# Side-chain changes in a nanobody against a nucleotidyltransferase domain

The target is a nucleotidyltransferase domain-containing protein from an Actinomycetes bacterium.

Target sequence: MTKLDLEKIERKKTERKELLQSSLERLLPQLESMGAVKVVVFGSLADGTIHSRSDLDILVIMPQERSGREWSHLIYSKIDRAIASDILVFNTVELAEEVKANVFLQHVLEGGRSVFEKDS

Starting nanobody, numbered sequentially along the chain: QVQLVESGGGLVQAGGSLRLSCAASGADFSKLTMTWFRQAPGKEREFVAAVIGGTGSTTYLPSVKGRFTISRDNAKNTVYLQMSSLKPEDTAVYYCGGTKDLVVLGPEDIDYWGQGTQVTVSS

The two are predicted to dock like this:
Amino acid sequence: MTKLDLEKIERKKTERKELLQSSLERLLPQLESMGAVKVVVFGSLADGTIHSRSDLDILVIMPQERSGREWSHLIYSKIDRAIASDILVFNTVELAEEVKANVFLQHVLEGGRSVFEKDS
Amino acid sequence: QVQLVESGGGLVQAGGSLRLSCAASGADFSKLTMTWFRQAPGKEREFVAAVIGGTGSTTYLPSVKGRFTISRDNAKNTVYLQMSSLKPEDTAVYYCGGTKDLVVLGPEDIDYWGQGTQVTVSS
């Protein structure tokens, strides 16, 4: 692998990181306007393991007036996304119950990066 | 070219409080994520707190959560760190940092640094 090849790989990682960051910047106001309680970034952007095809992974916590499934349908239908995004949606009640036994969700909440949280 | 200037450091007894300030010039401050990092002698620069551009959401190092509060005044282009219940372990040079990124993993993500201000907590 040449120096030029390594430099090309680093440029692609930097470009992907910038794209993921700008996509997140575009998503947050939309989620806030829909009533989001909290947004947590996880996956490669949160742990620094970005590669050229990394997706934006976020956990969105919504109010309890709708189920997480109903909220997920609304978010996917209304949110303008620039890139492929893995959006996990829970309402506050579902989150509190699911976190008790869901190891993946526990890891997301402990190791993820909170980027929005509604004040009380 | 963005310039960041910290102030408010000093010597304080354990249990005491200090308020650090960081004045910014030369940038669209309201869109920057503003951060505080700290560095104790012989250690690497450690993330302390951030206030995200746009949304204003805050994040904290777990060991300072509940004791430290980051805030920003966009009209004055200033970010603050209110430190309470200070411990000798909080002794460090505190650095203000700025970035366009919303997720800050470490010091390599910071685009602009201040010069630092010393905080010393005596027992």
């Amino acid at each position: 692998m040449t120096k030029l090849d390594l430099e090309k790989i680093e440029r692609k990682k930097t470009e992907r990181k910038e794209l993921l960051q700008s996509s997140l910047e575009r998503l947050l106001p939309q989620l806030e306007s829909m009533g989001a309680v909290k947004v947590v970034v996880f996956g490669s952007l949160a742990d620094g393991t970005i590669h050229s095809r990394s997706d934006l992974d976020i956990l969105v916590i919504m109010p309890q007036e709708r189920s997480g499934r109903e909220w997920s349908h609304l978010i996917y239908s209304k949110i303008d996304r620039a890139i492929a995004s893995d959006i996990l949606v829970f309402n506050t009640v579902e989150l509190a119950e699911e976190v008790k036994a869901n190891v993946f969700l526990q890891h997301v909440l402990e190791g993820g990066r909170s980027v929005f949280e509604k004040d009380s | 070219q963005v310039q960041l200037v910290e102030s408010g450091g000093g010597l304080v007894q354990a249990g005491g409080s200090l308020r650090l300030s960081c004045a910014a010039s030369g940038a669209d401050f309201s869109k920057l994520t503003m951060t505080w990092f700290r560095q104790a002698p012989g250690k690497e620069r450690e993330f302390v707190a951030a206030v995200i551009g746009g949304t204003g959401s805050t994040t904290y190092l777990p060991s300072v959560k509940g004791r430290f509060t980051i805030s920003r005044d966009n009209a004055k282009n200033t970010v603050y760190l209110q430190m309470s219940s200070l411990k000798p372990e909080d002794t460090a040079v505190y650095y203000c940092g700025g970035t366009k990124d919303l997720v800050v993993l470490g010091p390599e993500d910071i685009d602009y640094w201040g010069q630092g201000t010393q905080v010393t907590v005596s027992s």

All structures here are computed models, and every binding outcome is a prediction drawn from them rather than a measurement.

## Step 1. Thr55Leu and Ser57His

Assuming the binder acquires Thr55Leu and Ser57His, the complex is predicted to be less stable. In the starting design, these small CDR2 residues both lie against the target's Phe116, with Thr55 also reaching Leu28 and Ser57 reaching Val115. The variant has no reliable placement, so the cost of losing two hydroxyls cannot be separated from that of adding bulk.

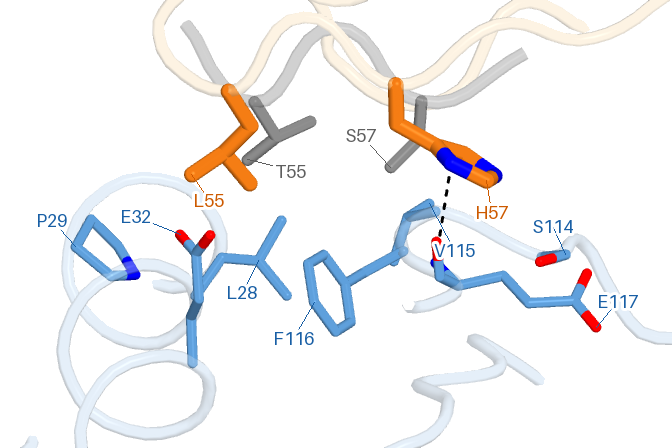
Thr55Leu and Ser57His near target Leu28, Val115 and Phe116, with old side chains gray, new ones orange and target residues blue. Each close-up shows one of several predicted models, with close polar atoms joined by dashes; the text follows the consensus of the predictions, so the two can differ.

## Step 2. Val103Ala and Leu105Ile

For the binder carrying Val103Ala and Leu105Ile, predicted association is disfavored relative to the current lead, still the starting design. In CDR3, Val103 nestles among target Val41, Leu45 and Arg113, while Leu105 touches Ala46. Alanine may leave the first site underfilled, but the model is too uncertain to show it.

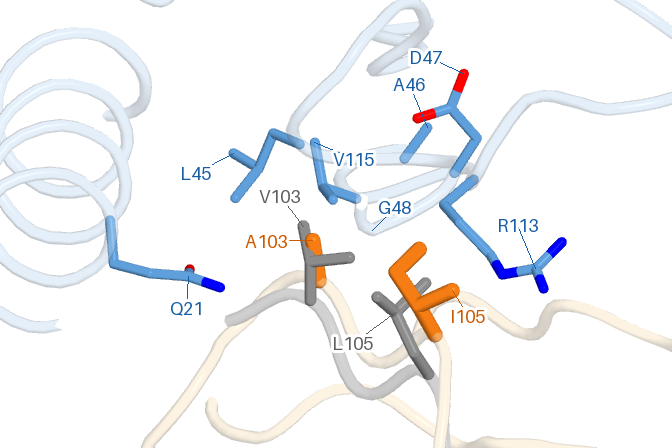
Val103Ala and Leu105Ile beside target Leu45, Ala46 and Arg113.

## Step 3. Leu102Ile, Val103Gln and Val104Glu

The form with Leu102Ile, Val103Gln and Val104Glu is computed to perform worse than the current lead. The original CDR3 residues make backbone hydrogen bonds to target Gln21 and Arg113, and Leu102 rests on Leu24 and Glu25. No dependable arrangement emerges for the variant. Two polar replacements in this greasy stretch may be costly to strip of water.

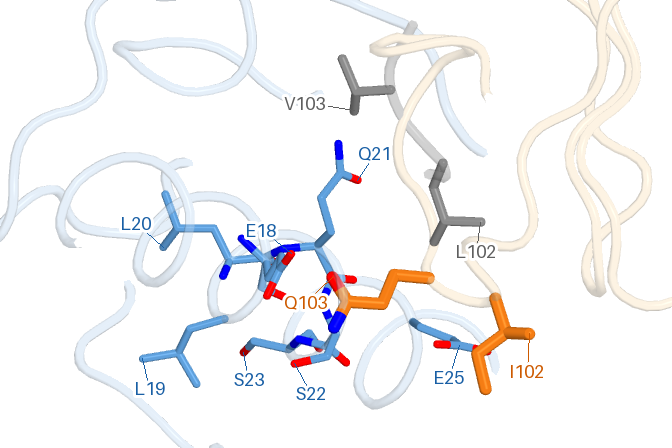
Leu102Ile and Val103Gln, laid onto the earlier pose, near target Leu20, Gln21 and Glu25.

## Step 4. Val104Leu and Asp109Glu

In the variant with Val104Leu and Asp109Glu, modeled recognition of the target is poorer. Val104 makes a backbone hydrogen bond to target Arg113, and Asp109, also in CDR3, forms a salt bridge with Lys17. Both changes preserve chemical character while adding one carbon, yet the binder's position becomes uncertain, leaving the loss unexplained.

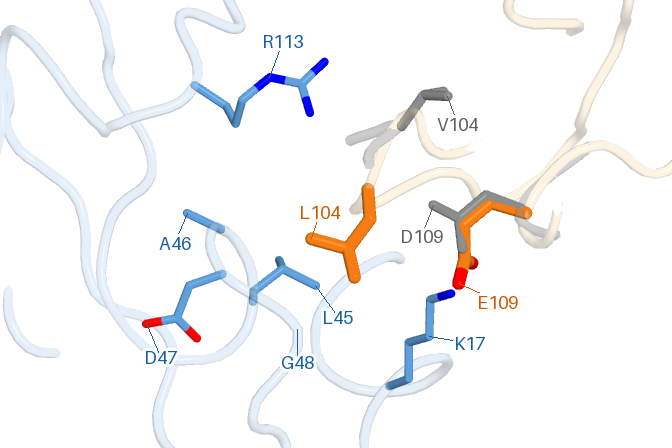
Val104Leu and Asp109Glu, superimposed on the earlier pose, with target Lys17, Leu45 and Arg113.

## Step 5. Ser57Tyr and Asp109Trp

Together, Ser57Tyr and Asp109Trp seem to hurt predicted binding. One puts a ring where serine sits close against target Val115 and Phe116, and the other removes the charge that pairs with Lys17. Either could be responsible, and the new contacts cannot be established.

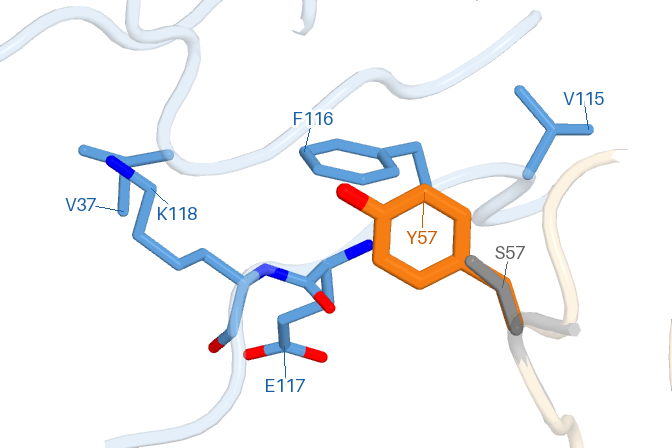
Ser57Tyr, overlaid on the earlier pose, beside target Val115, Phe116 and Glu117.

## Step 6. Val103Ile, Leu105Arg and Asp109Ile

The likely effect of Val103Ile, Leu105Arg and Asp109Ile is that modeled binding gets weaker. The variant finds no well-defined seat on the target. It gives up an acid and adds a base, which plausibly suits a surface bearing Lys17 and Arg113 poorly. The starting design remains the current lead.

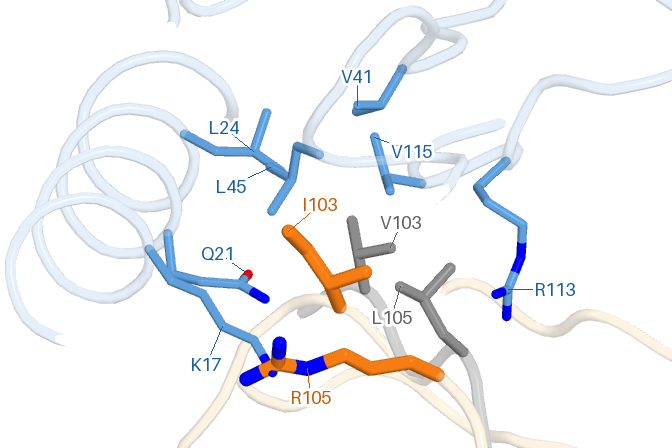
Val103Ile and Leu105Arg, placed on the earlier pose, near target Val41, Leu45 and Arg113.

## Step 7. Asp101Trp and Leu105Ile

Assuming the binder acquires Asp101Trp and Leu105Ile, the complex is expected to be more stable. In CDR3, Trp101 forfeits the aspartate's salt bridge with target Lys17 but lays its broad ring against helical Glu18 and Gln21. Ile105 extends the leucine's contact with Ala46 to Leu45, Gly48 and Arg113.

Elsewhere, binder Ser57 and Thr59 gain hydrogen bonds to target Ser114, while Leu102 loses its backbone bond to Gln21. The wider contact surface probably outweighs these losses, though neither change can be credited alone. Both pass into the current lead.

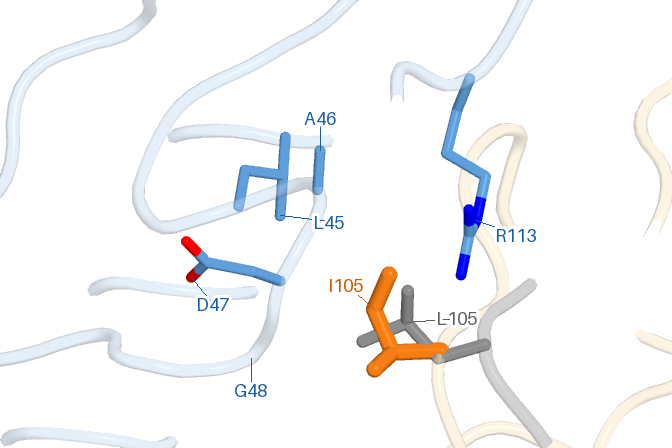
Leu105Ile with target Leu45, Ala46, Gly48 and Arg113.

## Step 8. Thr55Ser and Ile105Tyr

With Thr55Ser and Ile105Tyr, predicted association is favored over that of the current lead. Ser55 stays against target Phe116, and its hydrogen bond moves from the backbone of Val115 to that of Glu117. Tyr105 exchanges contact with Arg113 for Ile50 and adds a hydrogen bond to the Leu45 backbone. A ring with a polar tip seems suited to this mixture of nonpolar surface and exposed main chain.

Binder Lys100 and Leu102 gain backbone bonds to target Gln21 as Val103 loses its own, and binder Glu108 loses a salt bridge with Lys17. Both changes are kept.

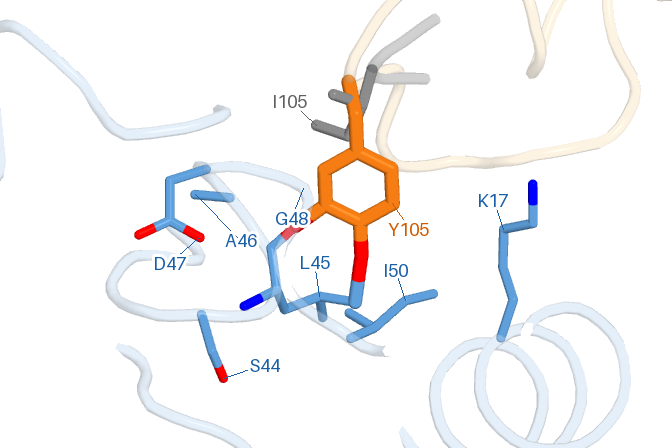
Ile105Tyr among target Leu45, Ala46, Gly48 and Ile50.

## Step 9. Ile52Tyr and Ser55Pro

The form bearing Ile52Tyr and Ser55Pro is predicted to perform far worse than the current lead. Ile52, in CDR2, makes a compact hydrophobic contact with target Val115 that tyrosine may crowd. Proline has neither a hydroxyl nor a backbone NH to donate to Glu117, and it constrains the loop. These explanations are tentative because the variant cannot be reliably positioned.

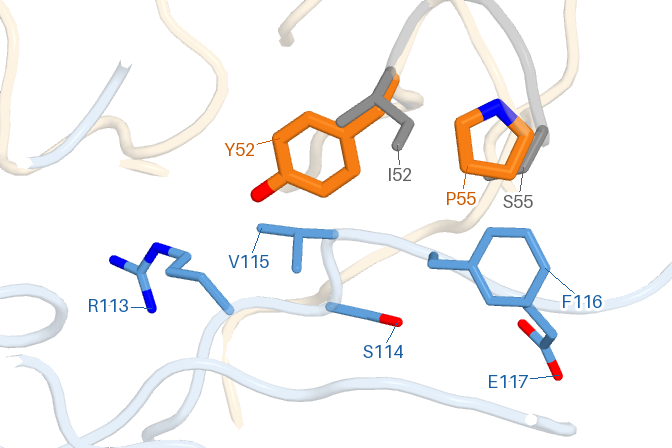
Ile52Tyr and Ser55Pro, laid onto the earlier pose, along target Val115, Phe116 and Glu117.

## Step 10. Ser57Leu and Trp101Tyr

In the variant with Ser57Leu and Trp101Tyr, computed recognition is much poorer. Leucine lacks the hydroxyl with which Ser57 can bond to target Ser114, and tyrosine offers a smaller ring to cover Lys17, Glu18 and Gln21. The model settles on no trustworthy arrangement, so it is unclear which matters more.

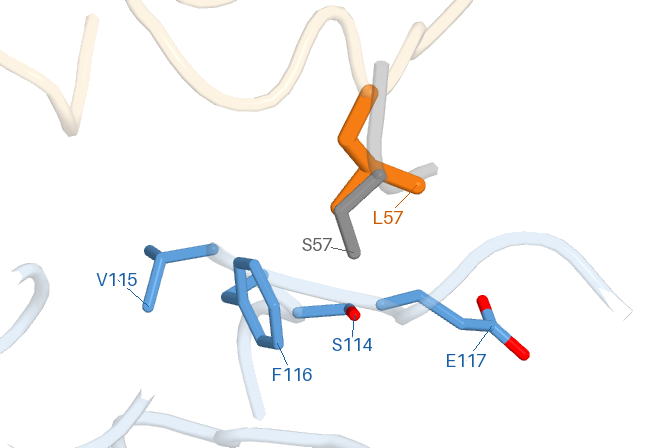
Ser57Leu beside target Ser114, Val115, Phe116 and Glu117.

## Step 11. Ser57Tyr, Leu102Ile and Tyr105Leu

The combination of Ser57Tyr, Leu102Ile and Tyr105Leu appears to hurt predicted binding substantially. Tyr57 finds a hydrogen bond to target Glu32 but gives up the one to Ser114. Binder Ser55 loses contact with Phe116, and Thr59 with Arg113 and Ser114, suggesting that the ring pries CDR2 off the strand.

Ile102 retains the backbone bond to Gln21. Leu105 touches only Ala46 and Arg113, without the tyrosine's bond to Leu45, so both loops appear to lose grip.

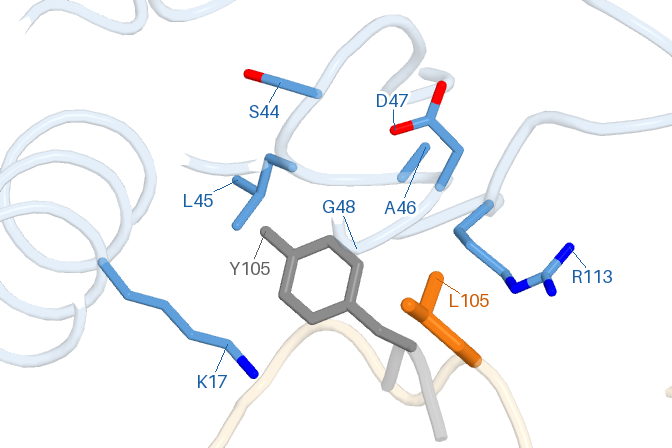
Tyr105Leu near target Leu45, Ala46 and Arg113.

## Step 12. Ser55Thr, Trp101Asp and Tyr105Val

The expected effect of Ser55Thr, Trp101Asp and Tyr105Val is weaker binding. The first two restore starting residues: Thr55 bonds to the target's Val115 backbone, and Asp101 regains the Lys17 salt bridge while losing Glu18. Val105 touches Ala46, Asp47 and Gly48 but misses Leu45 and Ile50. The recovered ion pair apparently does not make up for two lost aromatic surfaces.

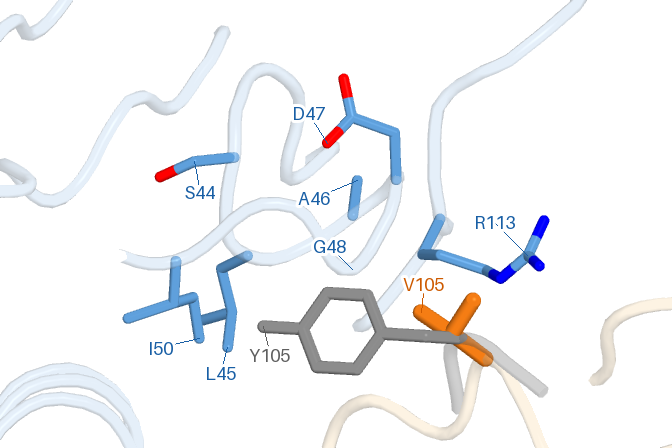
Tyr105Val beside target Leu45, Ala46, Asp47, Gly48 and Ile50.

## Step 13. Thr59Glu and Asp109Ile

Should the binder acquire Thr59Glu and Asp109Ile, the complex is predicted to be less stable. In CDR2, Glu59 forms a salt bridge with target Arg113 but loses the threonine's hydrogen bond to the Ser114 backbone. Ile109 cannot pair with Lys17 and instead touches Glu25. The binder also sits differently on the target, so the new ion pair belongs to an altered interface and cannot be judged in isolation.

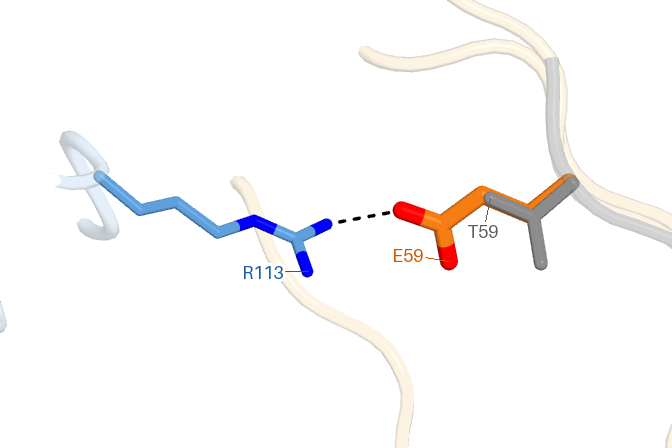
Thr59Glu and target Arg113, with the old binder laid onto the new pose.

## Step 14. Ser55Tyr and Asp109Ser

For the binder carrying Ser55Tyr and Asp109Ser, modeled association is less favorable than for the current lead. Tyr55 spreads over target Leu28, Pro29, Glu32 and Phe116 but drops the bond to Glu117. Binder Ser57 and Thr59 both release Ser114, although Ser57 picks up the Phe116 backbone. Ser109 has no lasting partner.

The added surface seems insufficient to offset the lost polar anchors, and the design from step 8 remains the current lead.

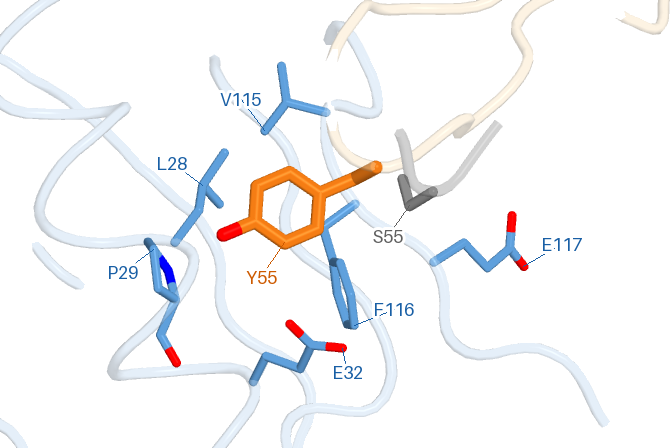
Ser55Tyr with target Leu28, Pro29, Glu32 and Phe116.

## Step 15. Val104Trp, Gly106Asp and Pro107Glu

The form with Val104Trp, Gly106Asp and Pro107Glu is computed to perform far better than the current lead. Where valine offered only a backbone bond to target Arg113, Trp104 lies against Lys17, Leu20 and Ile50 and hydrogen-bonds to the Leu45 backbone. An indole suits such a site, combining a large nonpolar face with an NH donor. Asp106 forms a salt bridge with Arg113 where glycine had no steady partner. Glu107, like the proline before it, makes no persistent contact.

Binder Val103 takes over the backbone bond to Arg113, Tyr105 withdraws from Leu45 and Ala46, and Ser55 gains a bond to the Val115 backbone. The tryptophan and the new ion pair are plausible sources of the gain, but neither is tested alone. All three changes are kept.

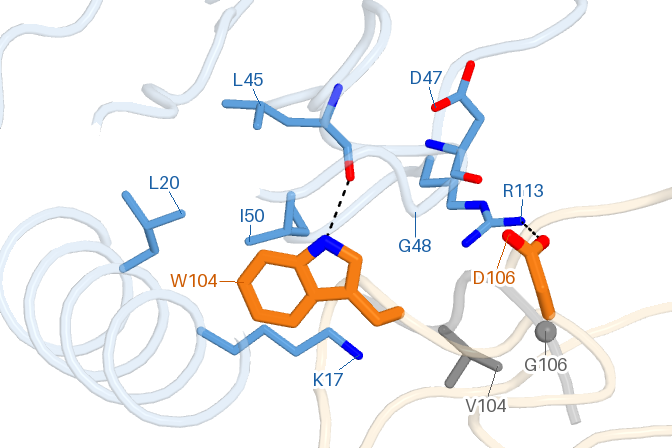
Val104Trp and Gly106Asp with target Lys17, Leu20, Leu45, Ile50 and Arg113.

## What the target asks of a binder

The best design overall comes from step 15. It carries Thr55Ser, Asp101Trp, Val104Trp, Leu105Tyr, Gly106Asp and Pro107Glu, and is predicted to bind far better than the starting nanobody, with a well-defined modeled interface.

Final sequence: QVQLVESGGGLVQAGGSLRLSCAASGADFSKLTMTWFRQAPGKEREFVAAVIGGSGSTTYLPSVKGRFTISRDNAKNTVYLQMSSLKPEDTAVYYCGGTKWLVWYDEEDIDYWGQGTQVTVSS

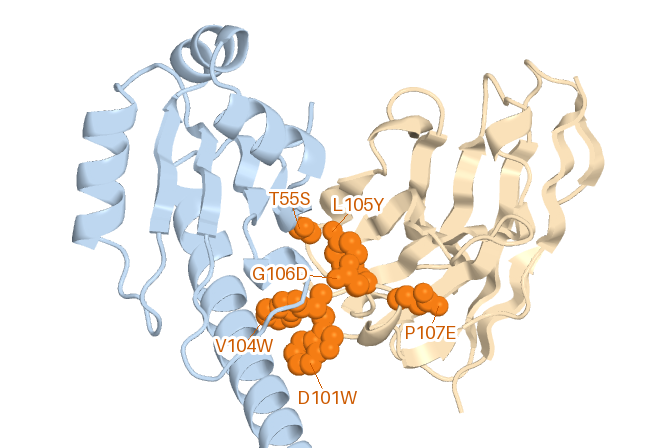
The whole final complex, with the target pale blue, the binder pale orange and side chains that differ from the start as orange spheres.

Along the target strand from Ser114 to Phe116, the predictions favor compact CDR2 residues: Ile52 against Val115, and small hydroxyl-bearing side chains at 55, 57 and 59, which supply hydrogen bonds.

In CDR3, they favor tryptophan at 101 over the target's Lys17, Glu18 and Gln21, and at 104 between Lys17, Leu20 and Ile50. Aliphatic Leu102 and Val103 touch Gln21 and Val41, respectively, and their backbones bond to Gln21 and Arg113. Tyrosine is the preferred residue at 105, where it ends up against Arg113. Complementary charges complete the interface, with binder Lys100 pairing with Glu18, Asp106 with Arg113 and Asp109 with Lys17.

The predictions discourage bulky replacements in CDR2, polar or undersized residues at 103, shrinking the rings at 101 and 105, and replacing Asp109. Because every step combines changes, these preferences are inferences from groups of changes rather than effects of single residues.